Engineer: The target is a DUF4926 domain-containing protein, with this sequence: MDERFLVELTYKGEVLKYDAEVRNYGYVQKVAVDIDGLLVQFEPDEEGCYRALISPEQVNSKDNKLEIGLLQAIAQKLESLQP

The starting minibinder is: MIRAGVFRNKRGQYVALIAASDGFVYVNRVRDPNNVALGGPLDPNPSGERVRFFNELSRLLRASGFEIDPVHSRKLIDRMEAILAQ

Predicted structure:
């Protein structure tokens, strides 16, 4: 069974495509999204939204170019893929 | 000192930032700012490095058009403090 998929979204007028992988941790399911080489984990919350988990190591490796707006757009797309 | 905040943009969208003791800052998309979902283990006293990181993410959030919502931020912090006091 292939747990990988493509996240496709429009952000600031551009169509962006990111590889994603579903990861199961018992009762918790997380989605790892590869944002141009930066692997960001998203997980569902009790409201049915997705939240991003960000660490200092990730920000340093990307020279602070990670956009919070992009994270929100990806989270919103992931929410739309839920049943 | 808890590091958490609720931010709102001009479109009425909410985002919460929560510094957790697992070393992550959780970036939550929020539908109900009166009942923000809590992620990760609560951190009553984040290290200076985590505080700086939280502040950097706050800056990036403001660059994306979000501003602090002090009323909902206080509500979130009060809830977290109450849980930690149990």
């Amino acid at each position: 069974m292939d747990e990988r998929f493509l996240v496709e979204l429009t952000y600031k007028g551009e169509v962006l495509k990111y590889d994603a992988e579903v990861r199961n941790y018992g009762y918790v399911q997380k989605v790892a999204v590869d944002i141009d080489g930066l692997l960001v984990q998203f997980e569902p919350d009790e409201e049915g939204c997705y939240r991003a988990l960000i660490s200092p190591e990730q920000v340093n490796s990307k020279d602070n170019k990670l956009e919070i707006g992009l994270l929100q757009a990806i989270a919103q797309k992931l929410e739309s893929l839920q049943p | 000192m808890i590091r958490a905040g609720v931010f709102r943009n001009k479109r009425g969208q909410y985002v919460a930032l929560i510094a957790a003791s697992d070393g992550f800052v959780y970036v939550n998309r929020v539908r109900d700012p009166n009942n923000v979902a809590l992620g990760g283990p609560l951190d009553p006293n984040p290290s200076g490095e985590r505080v700086r990181f939280f502040n950097e993410l706050s800056r990036l959030l403001r660059a994306s058009g979000f501003e602090i919502d002090p009323v909902h931020s206080r509500k979130l912090i009060d809830r977290m403090e109450a849980i930690l006091a149990q």

All structures and binding outcomes discussed here are computed predictions, not experimental measurements.

The first step is V25I, in the binder's third strand. What happens?

Analyst: The swap is predicted to be tolerated, with no real change, so the parent sequence keeps Val25. Either residue makes a backbone-to-backbone hydrogen bond with target Ile54, a contact that has no need of isoleucine's extra carbon.

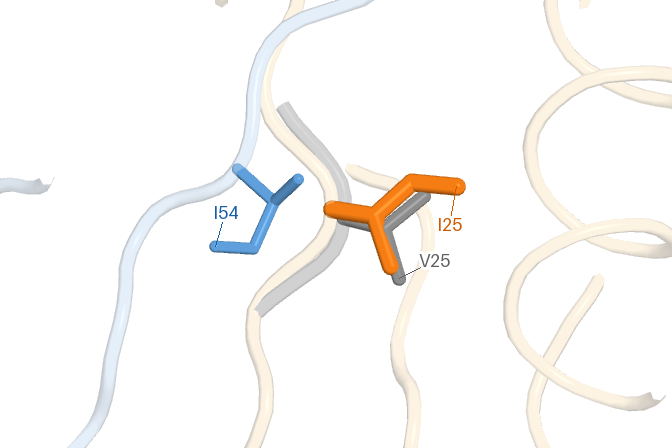
V25I beside target Ile54, with the old side chain in gray, the new one in orange and the target in blue. Each close-up shows one of several predicted models, with close polar atoms joined by dashes; a bond that most other predictions lack is treated as absent in the text.

Engineer: What about F24M, next door on that strand?

Analyst: Expected affinity stays about level, and Phe24 remains. Methionine lies against target Leu53, Ile54 and Ser55 just as the ring does, suggesting that a flexible nonpolar chain can cover this patch. Binder Glu56 also reaches target Val59, to no evident benefit.

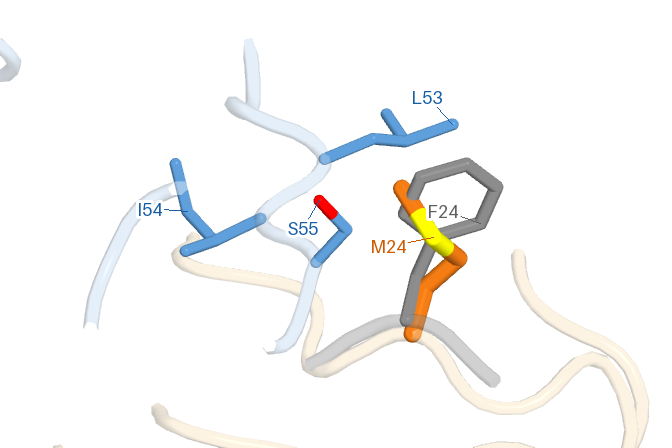
F24M with target Leu53, Ile54 and Ser55.

Engineer: How does V15Y fare in the second strand?

Analyst: It is expected to reduce affinity, so Val15 stays. Both side chains touch target Gln72, but with tyrosine present, binder Arg29 loses its contact with target Gln76. The bulkier ring may disturb how the binder sits against that target helix.

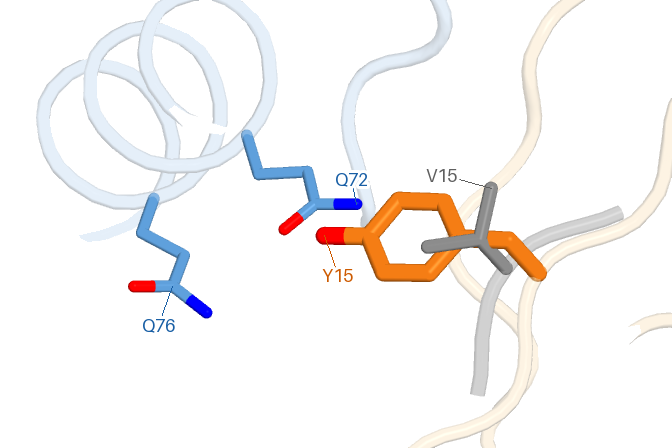
V15Y with target Gln72 and Gln76.

Engineer: And Y26E, back in the third strand?

Analyst: This variant is expected to be a weaker binder and is set aside. Tyr26 rests against target Arg51 and Leu53, whereas the glutamate variant cannot be reliably placed on the target, leaving its contacts unknown. An acid might seem a natural partner for arginine, but the ring's broad packing surface probably matters more here.

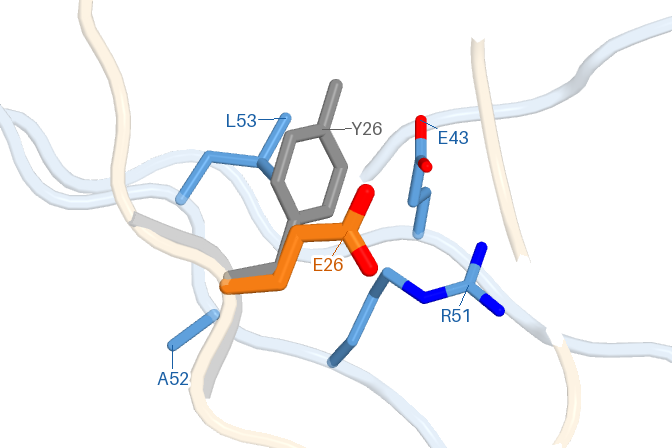
Y26E with target Glu43, Arg51, Ala52 and Leu53.

Engineer: What does G39Q do in the loop after that strand?

Analyst: The modelled interaction is about as strong as before, so the parent sequence is unchanged. Gly39 only grazes target Arg51. Glutamine hydrogen-bonds to the backbone of target Pro44 and Glu46, lies against Asp45, Glu46 and Arg51, and bonds to Arg51 through its own backbone. These added contacts don't explain the flat result.

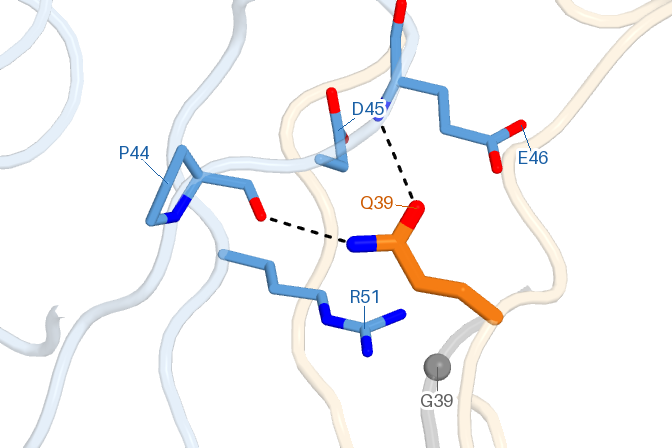
G39Q with target Pro44, Asp45, Glu46 and Arg51.

Engineer: And G39D at the same position?

Analyst: That swap is expected to enhance affinity greatly, and it enters the parent sequence. Where glycine offers almost nothing, aspartate forms a salt bridge with target Arg51. It also touches target Glu46 and hydrogen-bonds to its backbone, although this brings two negative charges close together.

Farther away, binder Arg29 gains a backbone pairing with target Tyr50 and contacts with Ala75 and Glu79. The benefit may therefore reflect a better overall seating of the binder, and cannot be assigned to the salt bridge alone.

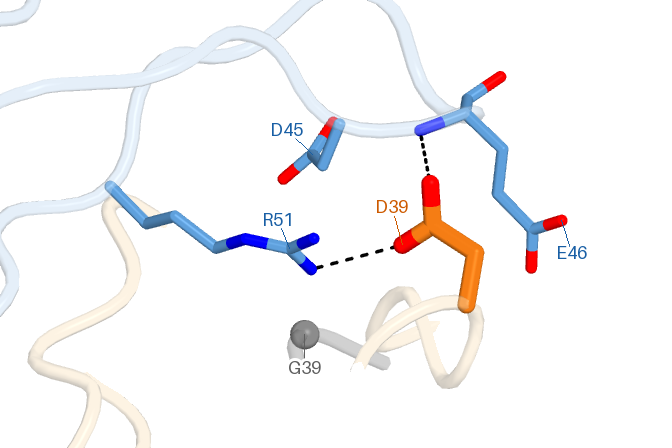
G39D with target Asp45, Glu46 and Arg51, the old binder superimposed on the new pose.

Engineer: With Asp39 in place, what comes of the neighboring swap L38M?

Analyst: It is predicted to be neutral, and Leu38 is retained. Both residues hydrogen-bond to target Glu46 through their backbone, which probably makes the side chain less important. An added contact between binder Ala37 and that glutamate makes little difference.

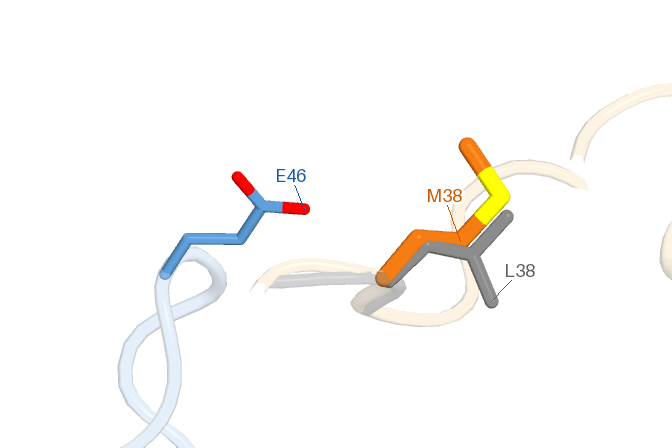
L38M beside target Glu46.

Engineer: What about F53A, in the binder's first helix?

Analyst: The modelled interaction gets stronger, and Ala53 is carried forward. Phenylalanine contacts target Ile54, Ser55, Pro56 and Val59. Alanine keeps only Pro56 and Val59, while binder Glu49 now meets target Pro56 too. One reading is that the ring is too bulky for this spot, and a methyl group lets the helix settle more comfortably.

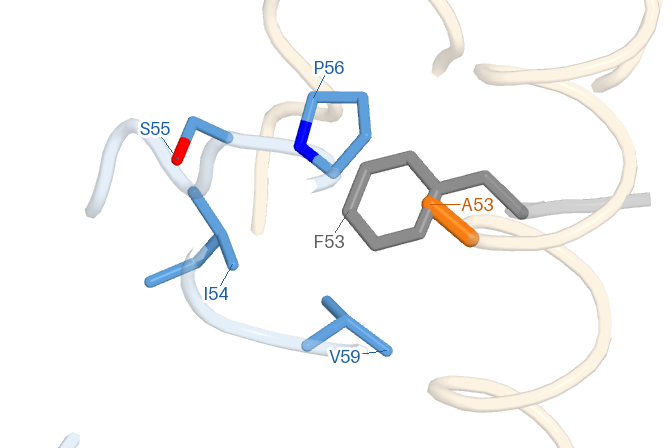
F53A with target Ile54, Ser55, Pro56 and Val59.

Engineer: Farther along that helix, how does L61A turn out?

Analyst: The variant is expected to be a stronger binder and becomes the parent sequence. Alanine touches target Ile68 as leucine does, and the new contacts appear around it. Binder Val15 reaches Ile68, binder Ser64 hydrogen-bonds to that residue's backbone, and the backbone of binder Tyr14 bonds to target Gln72. The smaller side chain plausibly allows this target helix to come closer.

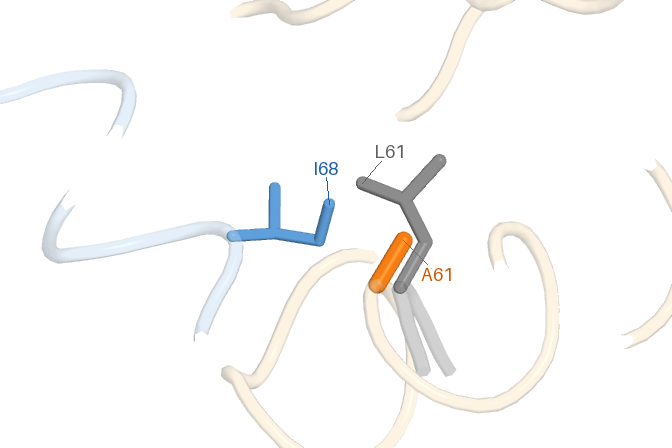
L61A beside target Ile68.

Engineer: What does the loop swap D39Q do in this background?

Analyst: It is predicted to be tolerated without any gain, so Asp39 stays. Glutamine gives up the salt bridge to target Arg51 and the contact with Asp45, but also removes the like charge near Glu46. It still touches Glu46, and its backbone bonds to both Glu46 and Arg51. Binder Ala37 shifts from target Glu47 to Glu46.

These changes may offset one another. Glutamine matches glycine in the earlier parent sequence and aspartate in this one, so the value of a residue here seems to depend on the rest of the binder.

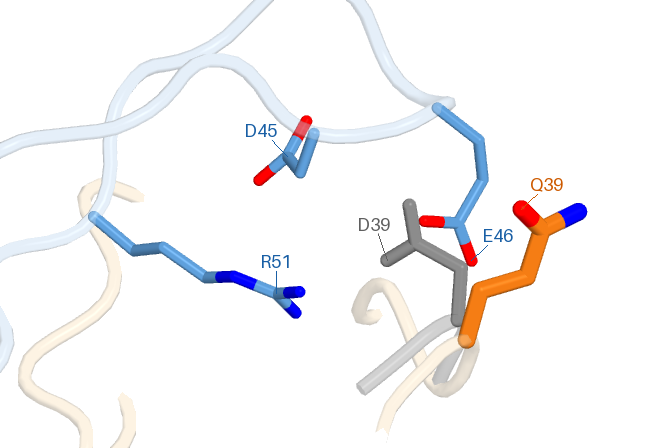
D39Q with target Asp45, Glu46 and Arg51.

Engineer: Returning to the third strand, what about F24H?

Analyst: Predicted affinity hardly moves, and the swap is not kept. Histidine covers target Leu53, Ile54 and Ser55 as phenylalanine does, so this patch appears to accept a smaller, more polar ring.

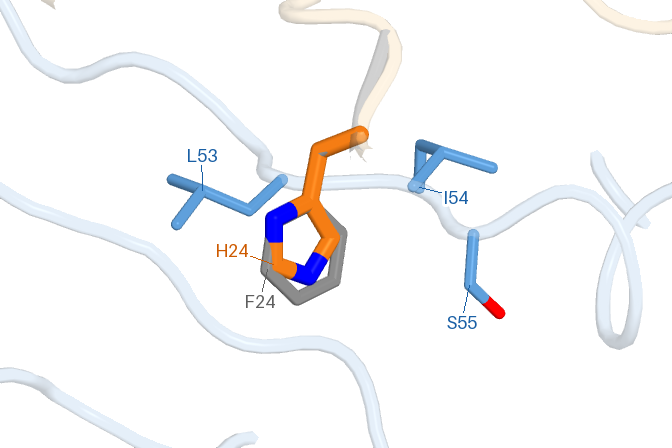
F24H with target Leu53, Ile54 and Ser55.

Engineer: And F24L?

Analyst: This is expected to be a comparable binder, leaving Phe24 in place. Leucine preserves the contacts with target Leu53, Ile54 and Ser55. Taken with methionine and histidine, it suggests that various fairly large side chains serve here, aromatic or not.

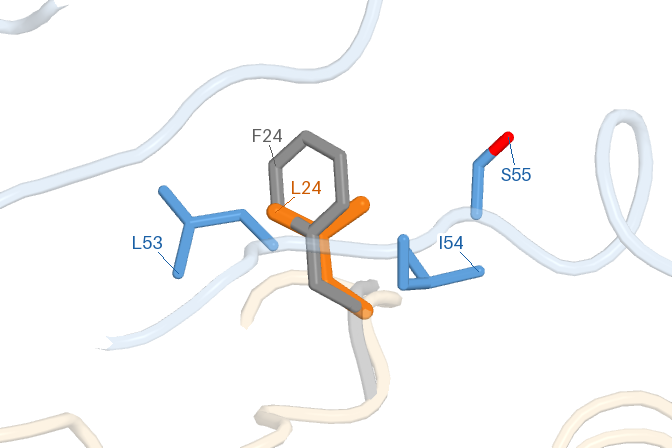
F24L with target Leu53, Ile54 and Ser55.

Engineer: How does V25I fare on the current parent sequence?

Analyst: Once again the modelled interaction holds steady, and Val25 stays. The strand's backbone hydrogen bond with target Ile54 persists. The swaps adopted in the loop and helix apparently create no preference between these similar branched residues.

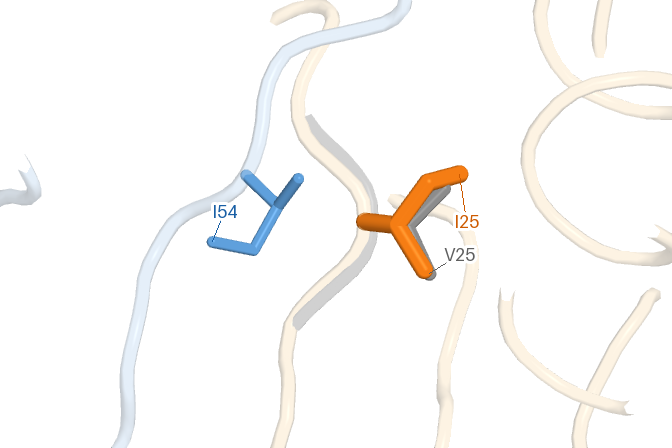
V25I in the updated parent sequence, beside target Ile54.

Engineer: What happens with R29L, farther along the third strand?

Analyst: That swap is predicted to be damaging, so Arg29 is kept. Leucine retains the backbone pairing with target Tyr50 and the contacts with Ala75 and Gln76, and adds Gln72. However, it loses both the packing and the salt bridge with target Glu79.

Elsewhere, binder Gln13 meets target Gln72 and binder Val27 meets target Ile68, while binder Tyr14 and Ala37 lose their respective links to target Gln72 and Glu47. The missing charge pair is a likely cause, though these other shifts could contribute.

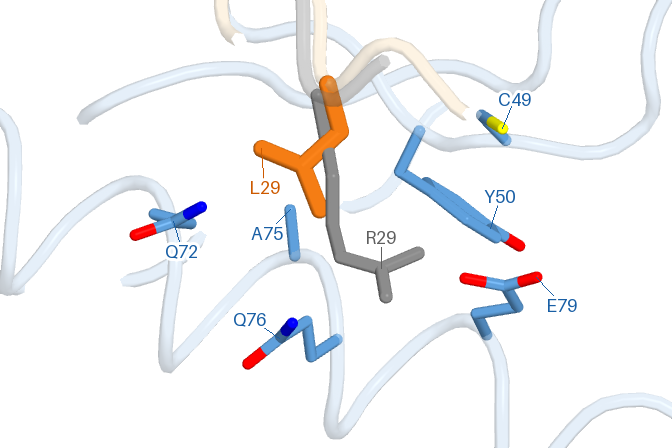
R29L with target Cys49, Tyr50, Gln72, Ala75, Gln76 and Glu79.

Engineer: What about V25Y, on the same strand?

Analyst: The modelled interaction gets weaker, and the parent sequence keeps valine. Tyrosine preserves the backbone bond with target Ile54 and adds packing against Ile54 and Pro56. Binder Val27 and Leu60 also reach target Ile68 and Leu66, respectively.

However, binder Glu49 and Ala53 both lose touch with target Pro56, and Glu49 moves away from the like charge of target Glu57. The large ring may displace the binder's helix in a way isoleucine does not, at a cost that outweighs the added packing and reduced repulsion.

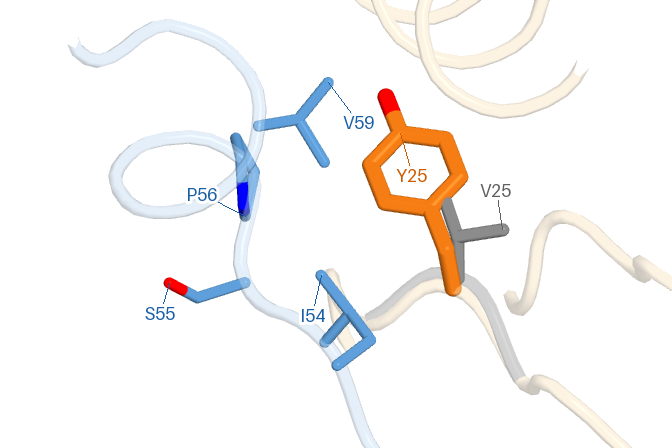
V25Y with target Ile54, Ser55, Pro56 and Val59.

Engineer: And the step with R29K?

Analyst: No appreciable change in affinity is expected, so Arg29 remains. Lysine keeps the backbone pairing with target Tyr50, the contacts with Ala75 and Gln76, and the salt bridge with Glu79. It no longer packs against Glu79, but adds a hydrogen bond to Gln76. The contrast with leucine supports the inference that positive charge is what counts at this strand position.

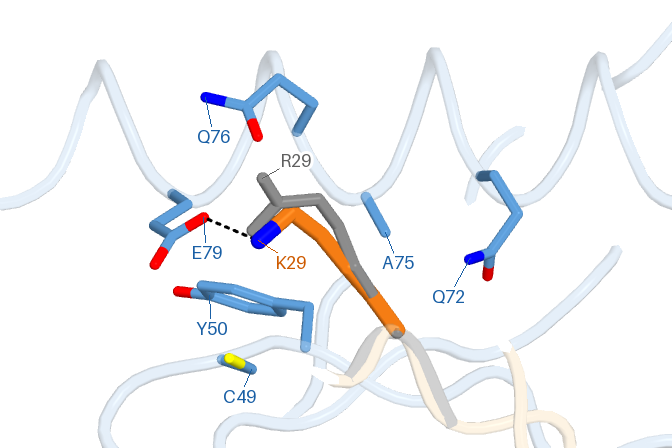
R29K with target Cys49, Tyr50, Gln72, Ala75, Gln76 and Glu79.

Engineer: Which design comes out best overall?

Analyst: The one carrying G39D+F53A+L61A, which is expected to be a much stronger binder than the start and has a confidently modelled interface. Its sequence is: MIRAGVFRNKRGQYVALIAASDGFVYVNRVRDPNNVALDGPLDPNPSGERVRAFNELSRLARASGFEIDPVHSRKLIDRMEAILAQ

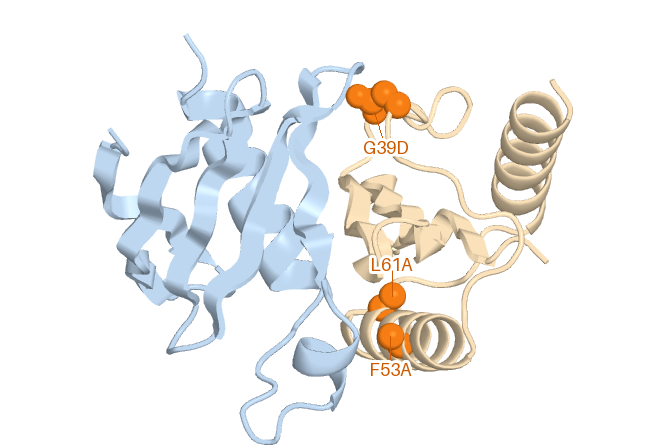
The whole final complex, with the target in pale blue, the binder in pale orange and the side chains of G39D+F53A+L61A as orange spheres.

Engineer: So what does this target want from a binder?

Analyst: The predictions favor a strand that pairs with the target's backbone, joining binder Val25, Val27 and Arg29 to target Ile54, Ala52 and Tyr50. Along that binder strand, they favor valine or isoleucine at 25, tyrosine over glutamate at 26, and arginine or lysine at 29, facing target Glu79. Position 24 is permissive, accepting phenylalanine, methionine, histidine or leucine.

In the following loop, binder Arg31 also pairs with target Glu79, though no swap tests it. Binder position 39 suits a polar residue that engages target Glu46 and Arg51. Aspartate brings the large predicted gain, while glutamine does as well in the design with both helix alanines. Those small residues, at binder positions 53 and 61, are preferred opposite target Pro56, Val59 and Ile68.

The choices to avoid, according to the predictions, are tyrosine at binder positions 15 or 25, glutamate at 26, leucine in place of the charge at 29, and the bulky original residues at 53 and 61. Extra contacts at one position seem to matter less than letting the strand, loop and helix fit against the target together.